# Designing a minibinder against a gammaproteobacterial glyoxalase

The target is a glyoxalase from Gammaproteobacteria: MIEINGIAHLGIRIANFDRSIGFYRSLGFELTRDDPAEGVVVLSHPSGVVLNLLDSATSDNGNRNILMDEEQLYPGLTHIALQVADIVTAQREITALGLVITEGPVRFGDGSVSIFFRDPDRNVIELTQPQDNTI

The starting binder is: MTLDEFLEAAGLTIFRQSAREIWDAAGGAPYGPEEEDRKARKLLRAMRPARYLVDIIYESPSGLEAQAAFFELHHELVRAIFRIVRED

Co-folded model of the target and the binder:
């Protein structure tokens, strides 16, 4: 049995380091490593979430998500979900940053509430407040 | 019928912003009222088979099932918009 103990990081290929660093800093991430020889930047959130930004893109794909903005439904990783304690506060902060909420707020049947938006390369980001345990 | 009125009638208002973005990307931004009405009515009909997903999103006690329904409904909406808006 392979014993997995958690997620180490998420890798994200990006078109522009400064733009993506600025975006993720506005969400509370901080730059913890810059490795120009490998073309990678590491962003860490106090919650323990780690992103590796990779500069290996050869094109920005015309500001379109190659998976989510297509007529065809190809298999693939569709989004990143980040947990928040208070979705109302999160929505207010996202809006105050000038970011566009693309879907939601949506209260799912299990009681969880989510909003969705895009990073600068159109990767889908979900913020989700988990269900209330007082069912 | 406008795009917004279609979304209200179909119970899809959670997708209002993304539906507008896809509509514009598919070529619907310059439509006048008559063409928007024609396309929106076709969308309403096309989304009828997927309407059960709305109930699953809001009512399923399984977060996995409700989220799966959300993404399936989003994909059905994207597909329908591209197909219908690009149709002559």
């Amino acid at each position: 049995m392979i014993e997995i103990n958690g997620i180490a990081h998420l890798g994200i290929r990006i078109a522009n380091f400064d733009r993506s660093i600025g975006f993720y800093r506005s969400l509370g991430f901080e730059l913890t490593r810059d490795d120009p020889a490998e073309g990678v930047v590491v962003l860490s959130h106090p919650s323990g979430v780690v992103l590796n930004l990779l500069d290996s893109a050869t094109s920005d794909n015309g500001n379109r998500n190659i998976l989510m903005d297509e007529e065809q439904l190809y298999p693939g990783l569709t989004h990143i979900a980040l947990q928040v304690a208070d979705i109302v506060t999160a929505q207010r902060e996202i809006t105050a940053l000038g970011l566009v909420i693309t879907e939601g707020p949506v209260r799912f049947g299990d009681g969880s509430v989510s909003i969705f938006f895009r990073d600068p390369d159109r990767n889908v980001i979900e913020l989700t407040q988990p269900q209330d345990n007082t069912i | 019928m406008t795009l917004d009125e279609f979304l209200e009638a179909a119970g899809l208002t959670i997708f209002r912003q993304s539906a507008r973005e896809i509509w514009d990307a598919a070529g619907g931004a310059p439509y006048g009222p008559e063409e928007e009405d024609r396309k929106a009515r076709k969308l309403l009909r096309a989304m009828r088979p997927a309407r059960y997903l709305v109930d699953i999103i809001y009512e399923s006690p399984s977060g996995l099932e409700a989220q799966a329904a959300f993404f399936e409904l989003h994909h059905e909406l994207v597909r329908a918009i591209f197909r219908i808006v690009r149709e002559d």

All structures and outcomes here are computed predictions that have not been checked by measurement.

## Helix 4 and the binder's loops

The first candidate carries p.Gly63Leu in helix 4, where the glycine grazes target Asp110. Predicted affinity drops, so the starting design remains the parent, the best design so far. The model cannot place the variant reliably, perhaps because leucine needs more room than this spot offers.

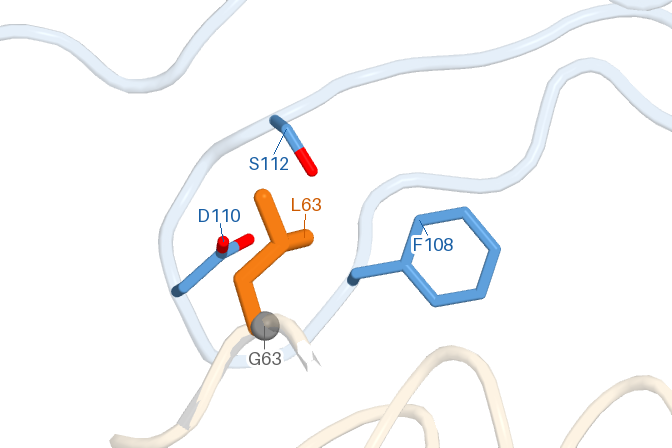
Binder p.Gly63Leu overlaid on the parent's pose, with the old residue gray, the new one orange, and target Phe108, Asp110 and Ser112 blue. The close-ups each come from a single predicted structure, whose polar contacts are dashed; the discussion ignores those that don't recur across predictions.

Further along, p.Phe82Arg replaces a ring resting against target Glu71. This variant is predicted to bind better and becomes the parent. Arginine keeps that packing and probably suits the acidic loop better, although binder Ser18 stops packing against target Glu103 and binder Glu21 loses its salt bridge to target Arg122.

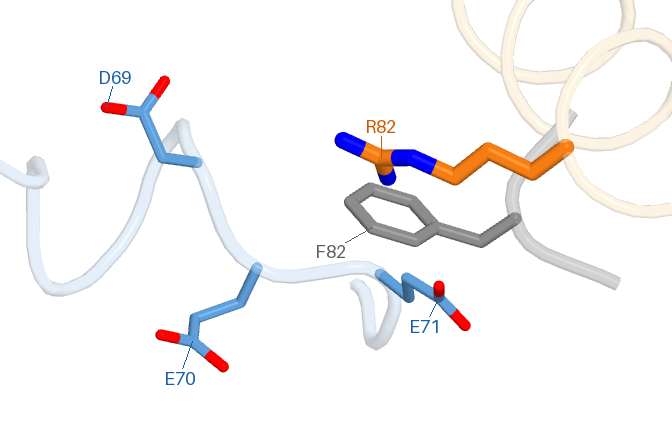
Binder p.Phe82Arg beside target Asp69, Glu70 and Glu71.

The edit p.Phe15Trp enlarges a loop residue lying against target Glu103. The modelled interaction is far weaker than the parent's, and the edit is dropped. No dependable pose emerges, suggesting that the indole is too bulky.

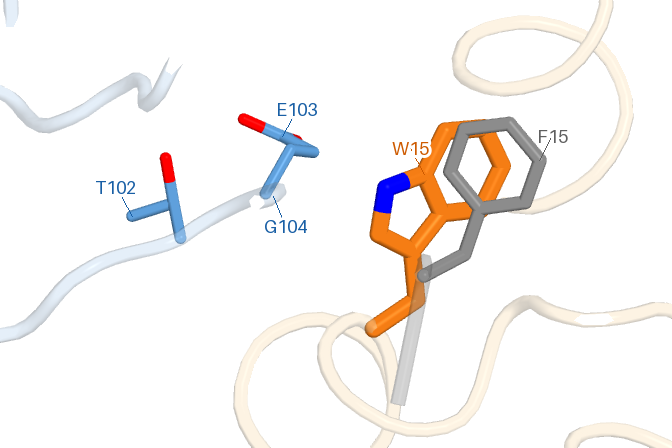
Binder p.Phe15Trp with target Thr102, Glu103 and Gly104.

In helix 4, p.His75Arg changes the residue leaning on target Leu73. Computed binding is about level, and the parent stays. Arginine makes the same contact, apparently gaining nothing from its charge.

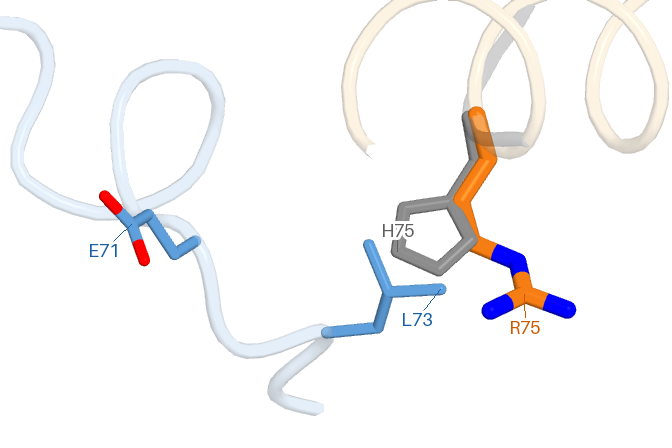
Binder p.His75Arg near target Glu71 and Leu73.

Next, p.Pro61Ile accompanies p.Phe70Ile. The loop proline skims target Gly109 and Asp110, while the helix 4 phenylalanine nestles among target Glu103, Val106, Phe108 and Phe116. A large loss of affinity is expected, and both edits are discarded. The pose becomes uncertain; losing aromatic packing or loop stiffness could be responsible.

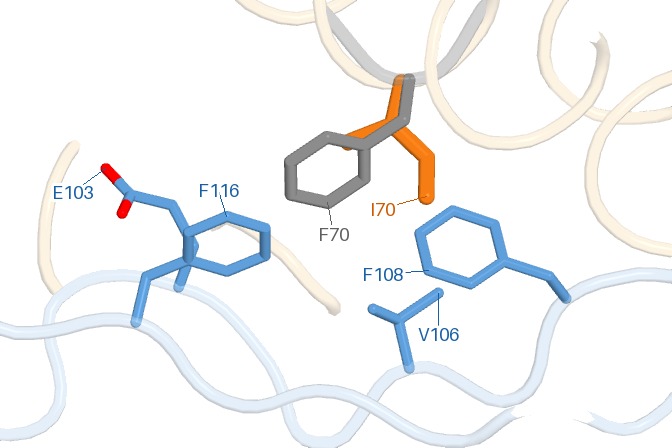
Binder p.Phe70Ile overlaid on the parent's pose, among target Glu103, Val106, Phe108 and Phe116.

## Along the target's Thr102 to Asp110 stretch

The edit p.Ile57Tyr comes with p.Arg82His. The isoleucine, in helix 3, contacts target Phe108 and shares a backbone hydrogen bond with target Gly109; the arginine meets target Glu71. The predicted effect is strongly negative, so neither is kept. With no reliable complex to inspect, crowding by tyrosine and loss of positive charge are both plausible causes.

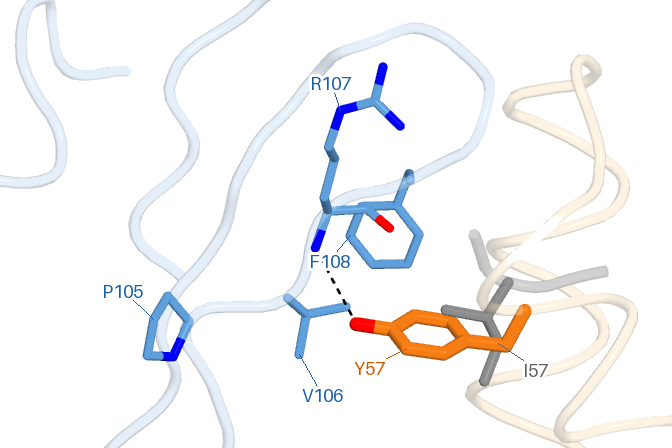
Binder p.Ile57Tyr beside target Pro105, Val106, Arg107 and Phe108.

Another candidate combines p.Asp37Arg and p.His74Arg. The helix 3 aspartate has no lasting target contact, whereas the helix 4 histidine packs against and hydrogen-bonds to target Glu103. Predicted affinity falls sharply, and the parent stands. The binder finds no convincing placement, and the contacts do not reveal which edit is responsible.

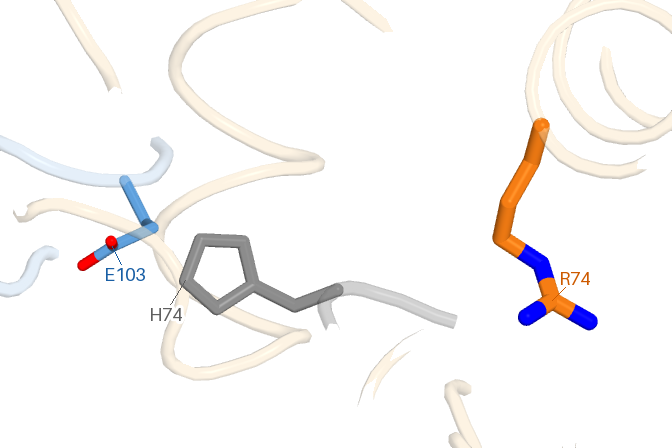
Binder p.His74Arg overlaid on the parent's pose, facing target Glu103.

In p.Gln17Ser with p.Ser60Gln, the original helix 2 glutamine rests on target Thr102, and the loop serine bonds backbone to backbone with target Asp110. This variant is predicted to bind far worse and is set aside. Its pose is unresolved; the shorter residue may give up packing, or the longer one may disturb the loop.

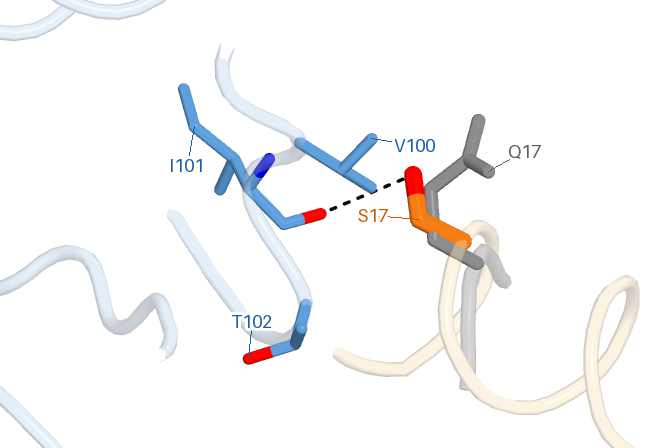
Binder p.Gln17Ser with target Val100, Ile101 and Thr102.

The pair p.Phe15Tyr and p.Tyr58Arg alters the ring on target Glu103 and a helix 3 tyrosine brushing target Val106 through Gly109. The modelled interaction is much weaker than the parent's, and neither edit survives. No trustworthy pose results. Binder position 15 may dislike enlargement, as tryptophan suggested, but the arginine could also be at fault.

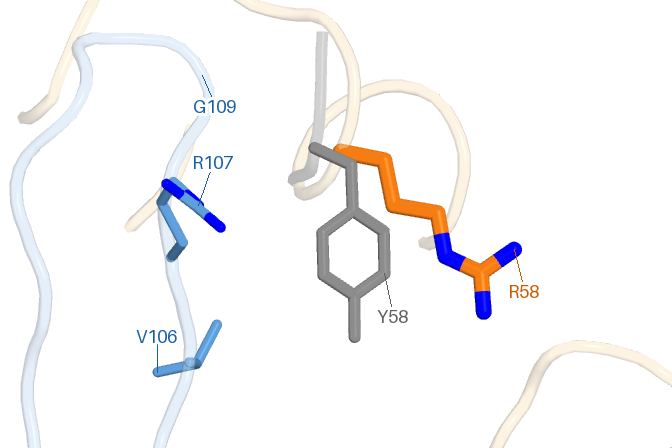
Binder p.Tyr58Arg overlaid on the parent's pose, near target Val106, Arg107 and Gly109.

With p.Gln67Asn, a helix 4 amide lying against target Phe108 loses a methylene. Computed binding declines, so glutamine stays. Asparagine only just reaches target Phe108 and Glu126, and is probably too short to pack well.

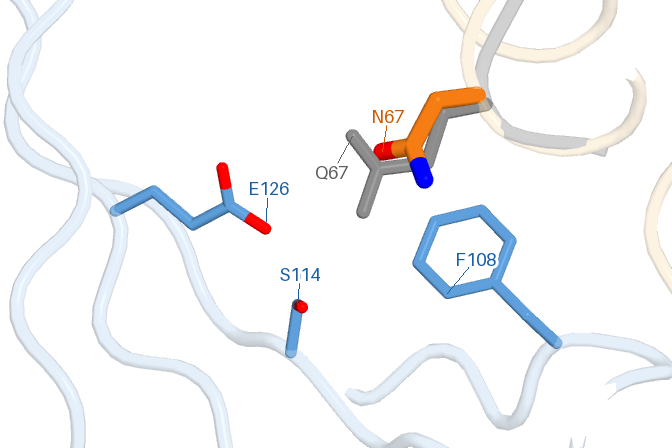
Binder p.Gln67Asn with target Phe108, Ser114 and Glu126.

## The acidic loop and the backbone contacts

Near the end of helix 4, p.Arg82Leu and p.Arg86Gln replace arginines that respectively pack against and form a salt bridge with target Glu71. A large affinity loss is expected, and both arginines are retained. The variant cannot be placed with confidence. Removing positive charge opposite an acidic loop is the likely cost, though each edit's share is unknown.

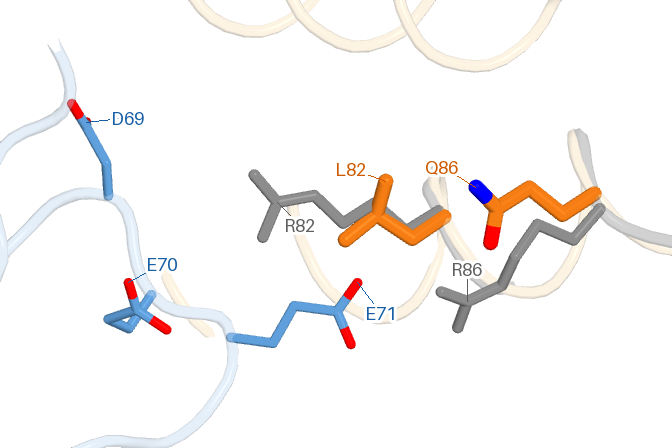
Binder p.Arg82Leu and p.Arg86Gln overlaid on the parent's pose, opposite target Asp69, Glu70 and Glu71.

The edit p.Ile14Thr changes a loop residue that sits on target Val106 and shares a backbone hydrogen bond with target Gly104. Its predicted effect is negative, and it is dropped. The pose is doubtful; smaller, more polar threonine may lack the hydrophobic packing that supports the backbone pairing.

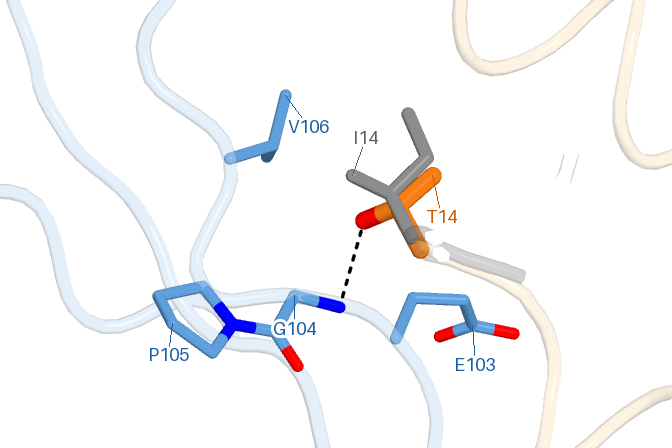
Binder p.Ile14Thr beside target Glu103, Gly104, Pro105 and Val106.

## Helix 3 and the following loop

In helix 3, p.Tyr52Arg replaces a residue with no persistent target contact. Predicted affinity rises, and this candidate becomes the parent. Arginine makes no steady contact either, so the contacts leave the gain unexplained.

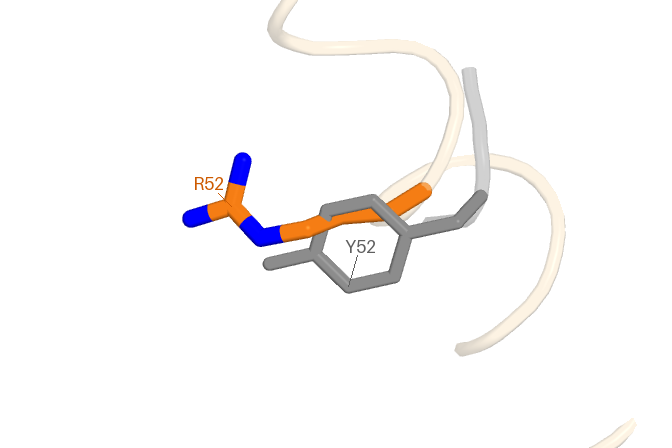
Binder p.Tyr52Arg, with no target residue near enough to draw.

The edit p.Ser60Val revisits the serine whose backbone bonds to target Asp110. The variant is predicted to bind worse and is not kept. Valine loses that bond and merely grazes target Gly109 and Asp110, perhaps because this loop needs a small residue to hold its shape.

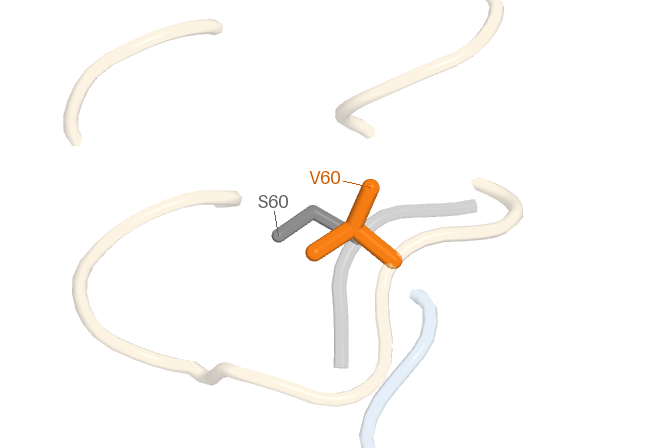
Binder p.Ser60Val, with no target residue within drawing distance.

Next, p.Tyr58His changes the ring in glancing contact with target Val106 through Gly109. The modelled interaction is stronger than the parent's, and the edit is carried forward. Histidine hydrogen-bonds to the backbone of target Arg107, its compact ring presumably placing a nitrogen at a suitable distance. This seems to outweigh the loss of binder Gln67's hydrogen bond to target Glu126 and binder His74's packing on target Glu103.

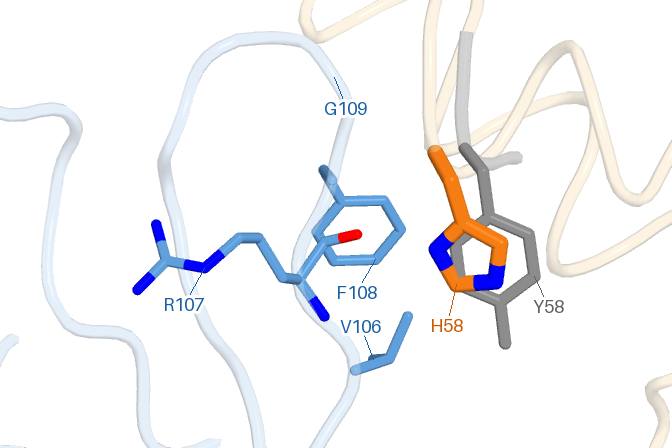
Binder p.Tyr58His alongside target Val106, Arg107, Phe108 and Gly109.

In the loop, p.Pro61Arg replaces the proline skimming target Gly109 and Asp110. Computed binding worsens, so proline stays. Arginine makes the same faint contacts, which hints that proline matters through its rigidity.

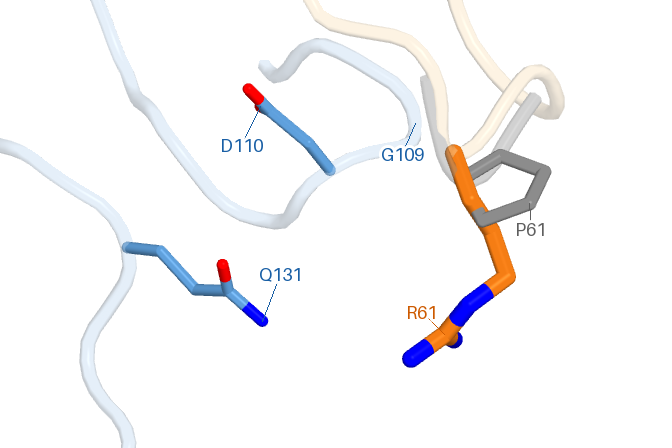
Binder p.Pro61Arg near target Gly109, Asp110 and Gln131.

## The aromatic patch and its polar rim

The edit p.Phe70Met replaces the ring seated among target Glu103, Val106, Phe108 and Phe116. A loss of affinity is expected, and the parent is unchanged. Methionine keeps all but target Val106. Binder Gln67 gains hydrogen bonds to target His79 and Glu126, and binder Phe71 reaches target Met68. However, binder Gln17 leaves target Thr102, and binder Ser18 loses its backbone pairing there and its hydrogen bond to target Glu103. The rigid ring may seat the binder so that helix 2 also engages.

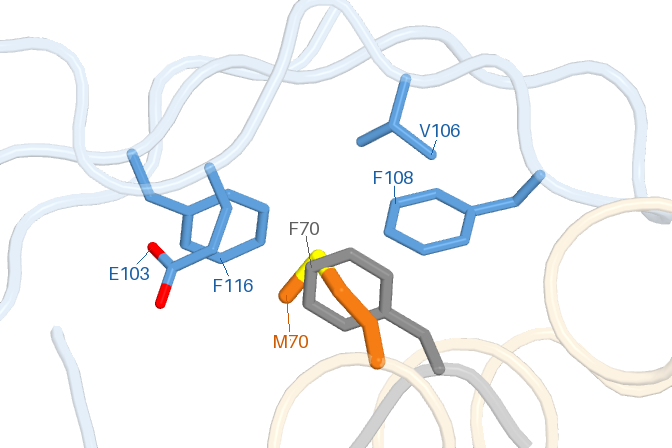
Binder p.Phe70Met among target Glu103, Val106, Phe108 and Phe116.

In helix 4, p.Ala66Ser joins p.His74Arg. The alanine contacts target Phe108, and the histidine now only brushes target Glu103. The predicted effect is positive, and both enter the parent. Serine keeps the packing, while arginine forms a salt bridge with target Glu103 despite the like charge of target Arg118 nearby. That bridge plausibly helps, but neither edit is isolated, and the same arginine fared badly alongside p.Asp37Arg in an earlier parent.

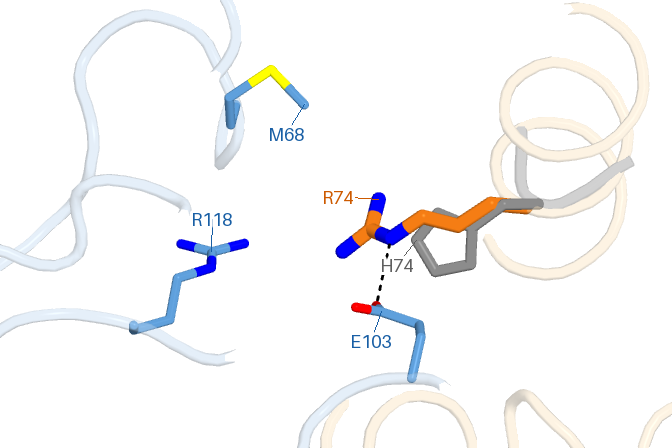
Binder p.His74Arg with target Met68, Glu103 and Arg118.

The edits p.Ala25Glu in helix 2 and p.Val78Phe in helix 4 change residues without stable target contacts. Predicted affinity goes up, and both are kept. Glutamate forms a salt bridge with target Arg64, phenylalanine lightly touches target Glu103, and binder Ser18 gains packing on target Thr102. The charge pair is a reasonable explanation, though the edits' contributions cannot be separated.

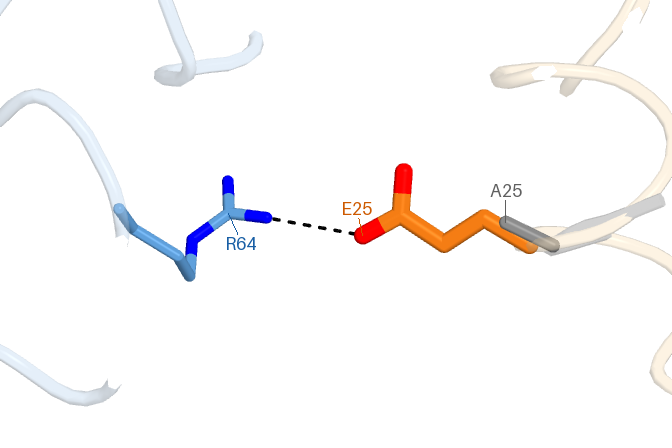
Binder p.Ala25Glu opposite target Arg64.

## The whole interface

The best design carries p.Ala25Glu, p.Tyr52Arg, p.Tyr58His, p.Ala66Ser, p.His74Arg, p.Val78Phe and p.Phe82Arg. It is predicted to bind far better than the start, through a confidently modelled interface.

Its sequence is: MTLDEFLEAAGLTIFRQSAREIWDEAGGAPYGPEEEDRKARKLLRAMRPARRLVDIIHESPSGLESQAAFFELRHELFRAIRRIVRED

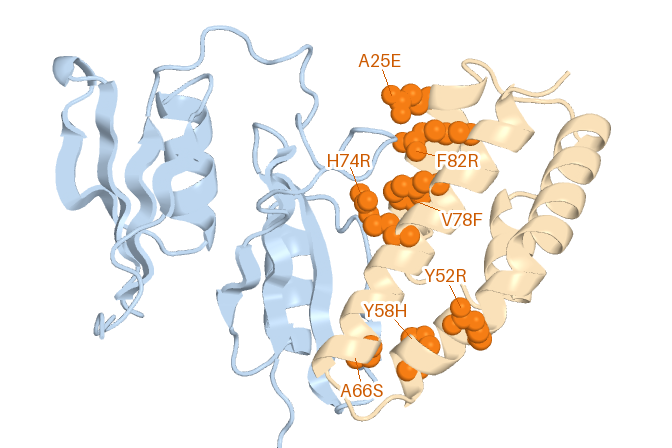
The final complex, with the target pale blue, the binder pale orange, and side chains that differ from the start as orange spheres.

The predictions favor a closely fitted core, with binder Phe70 against target Phe108 and Phe116, supported by binder Ile57, the full reach of binder Gln67, and the untested binder Phe71. Beside it, they favor hydrophobic Ile14 and a ring no larger than Phe15 on the binder. Backbone hydrogen bonds from binder positions 14, 18, 57 and 60 follow the target from Thr102 to Asp110, and binder His58 adds a side-chain bond to that backbone.

Around the rim, they favor complementary charge: binder Arg82 and Arg86 end up salt-bridged to target Glu71. On the evidence of paired edits, binder Arg74 likewise suits target Glu103, and binder Glu25 suits target Arg64. Binder Arg52 is favored for no visible reason.

In the binder, the predictions argue against adding bulk at positions 15 and 63, shortening Ile14 or Gln67, giving up the Phe70 ring, replacing Ser60 or Pro61, and stripping positive charge from the end of helix 4.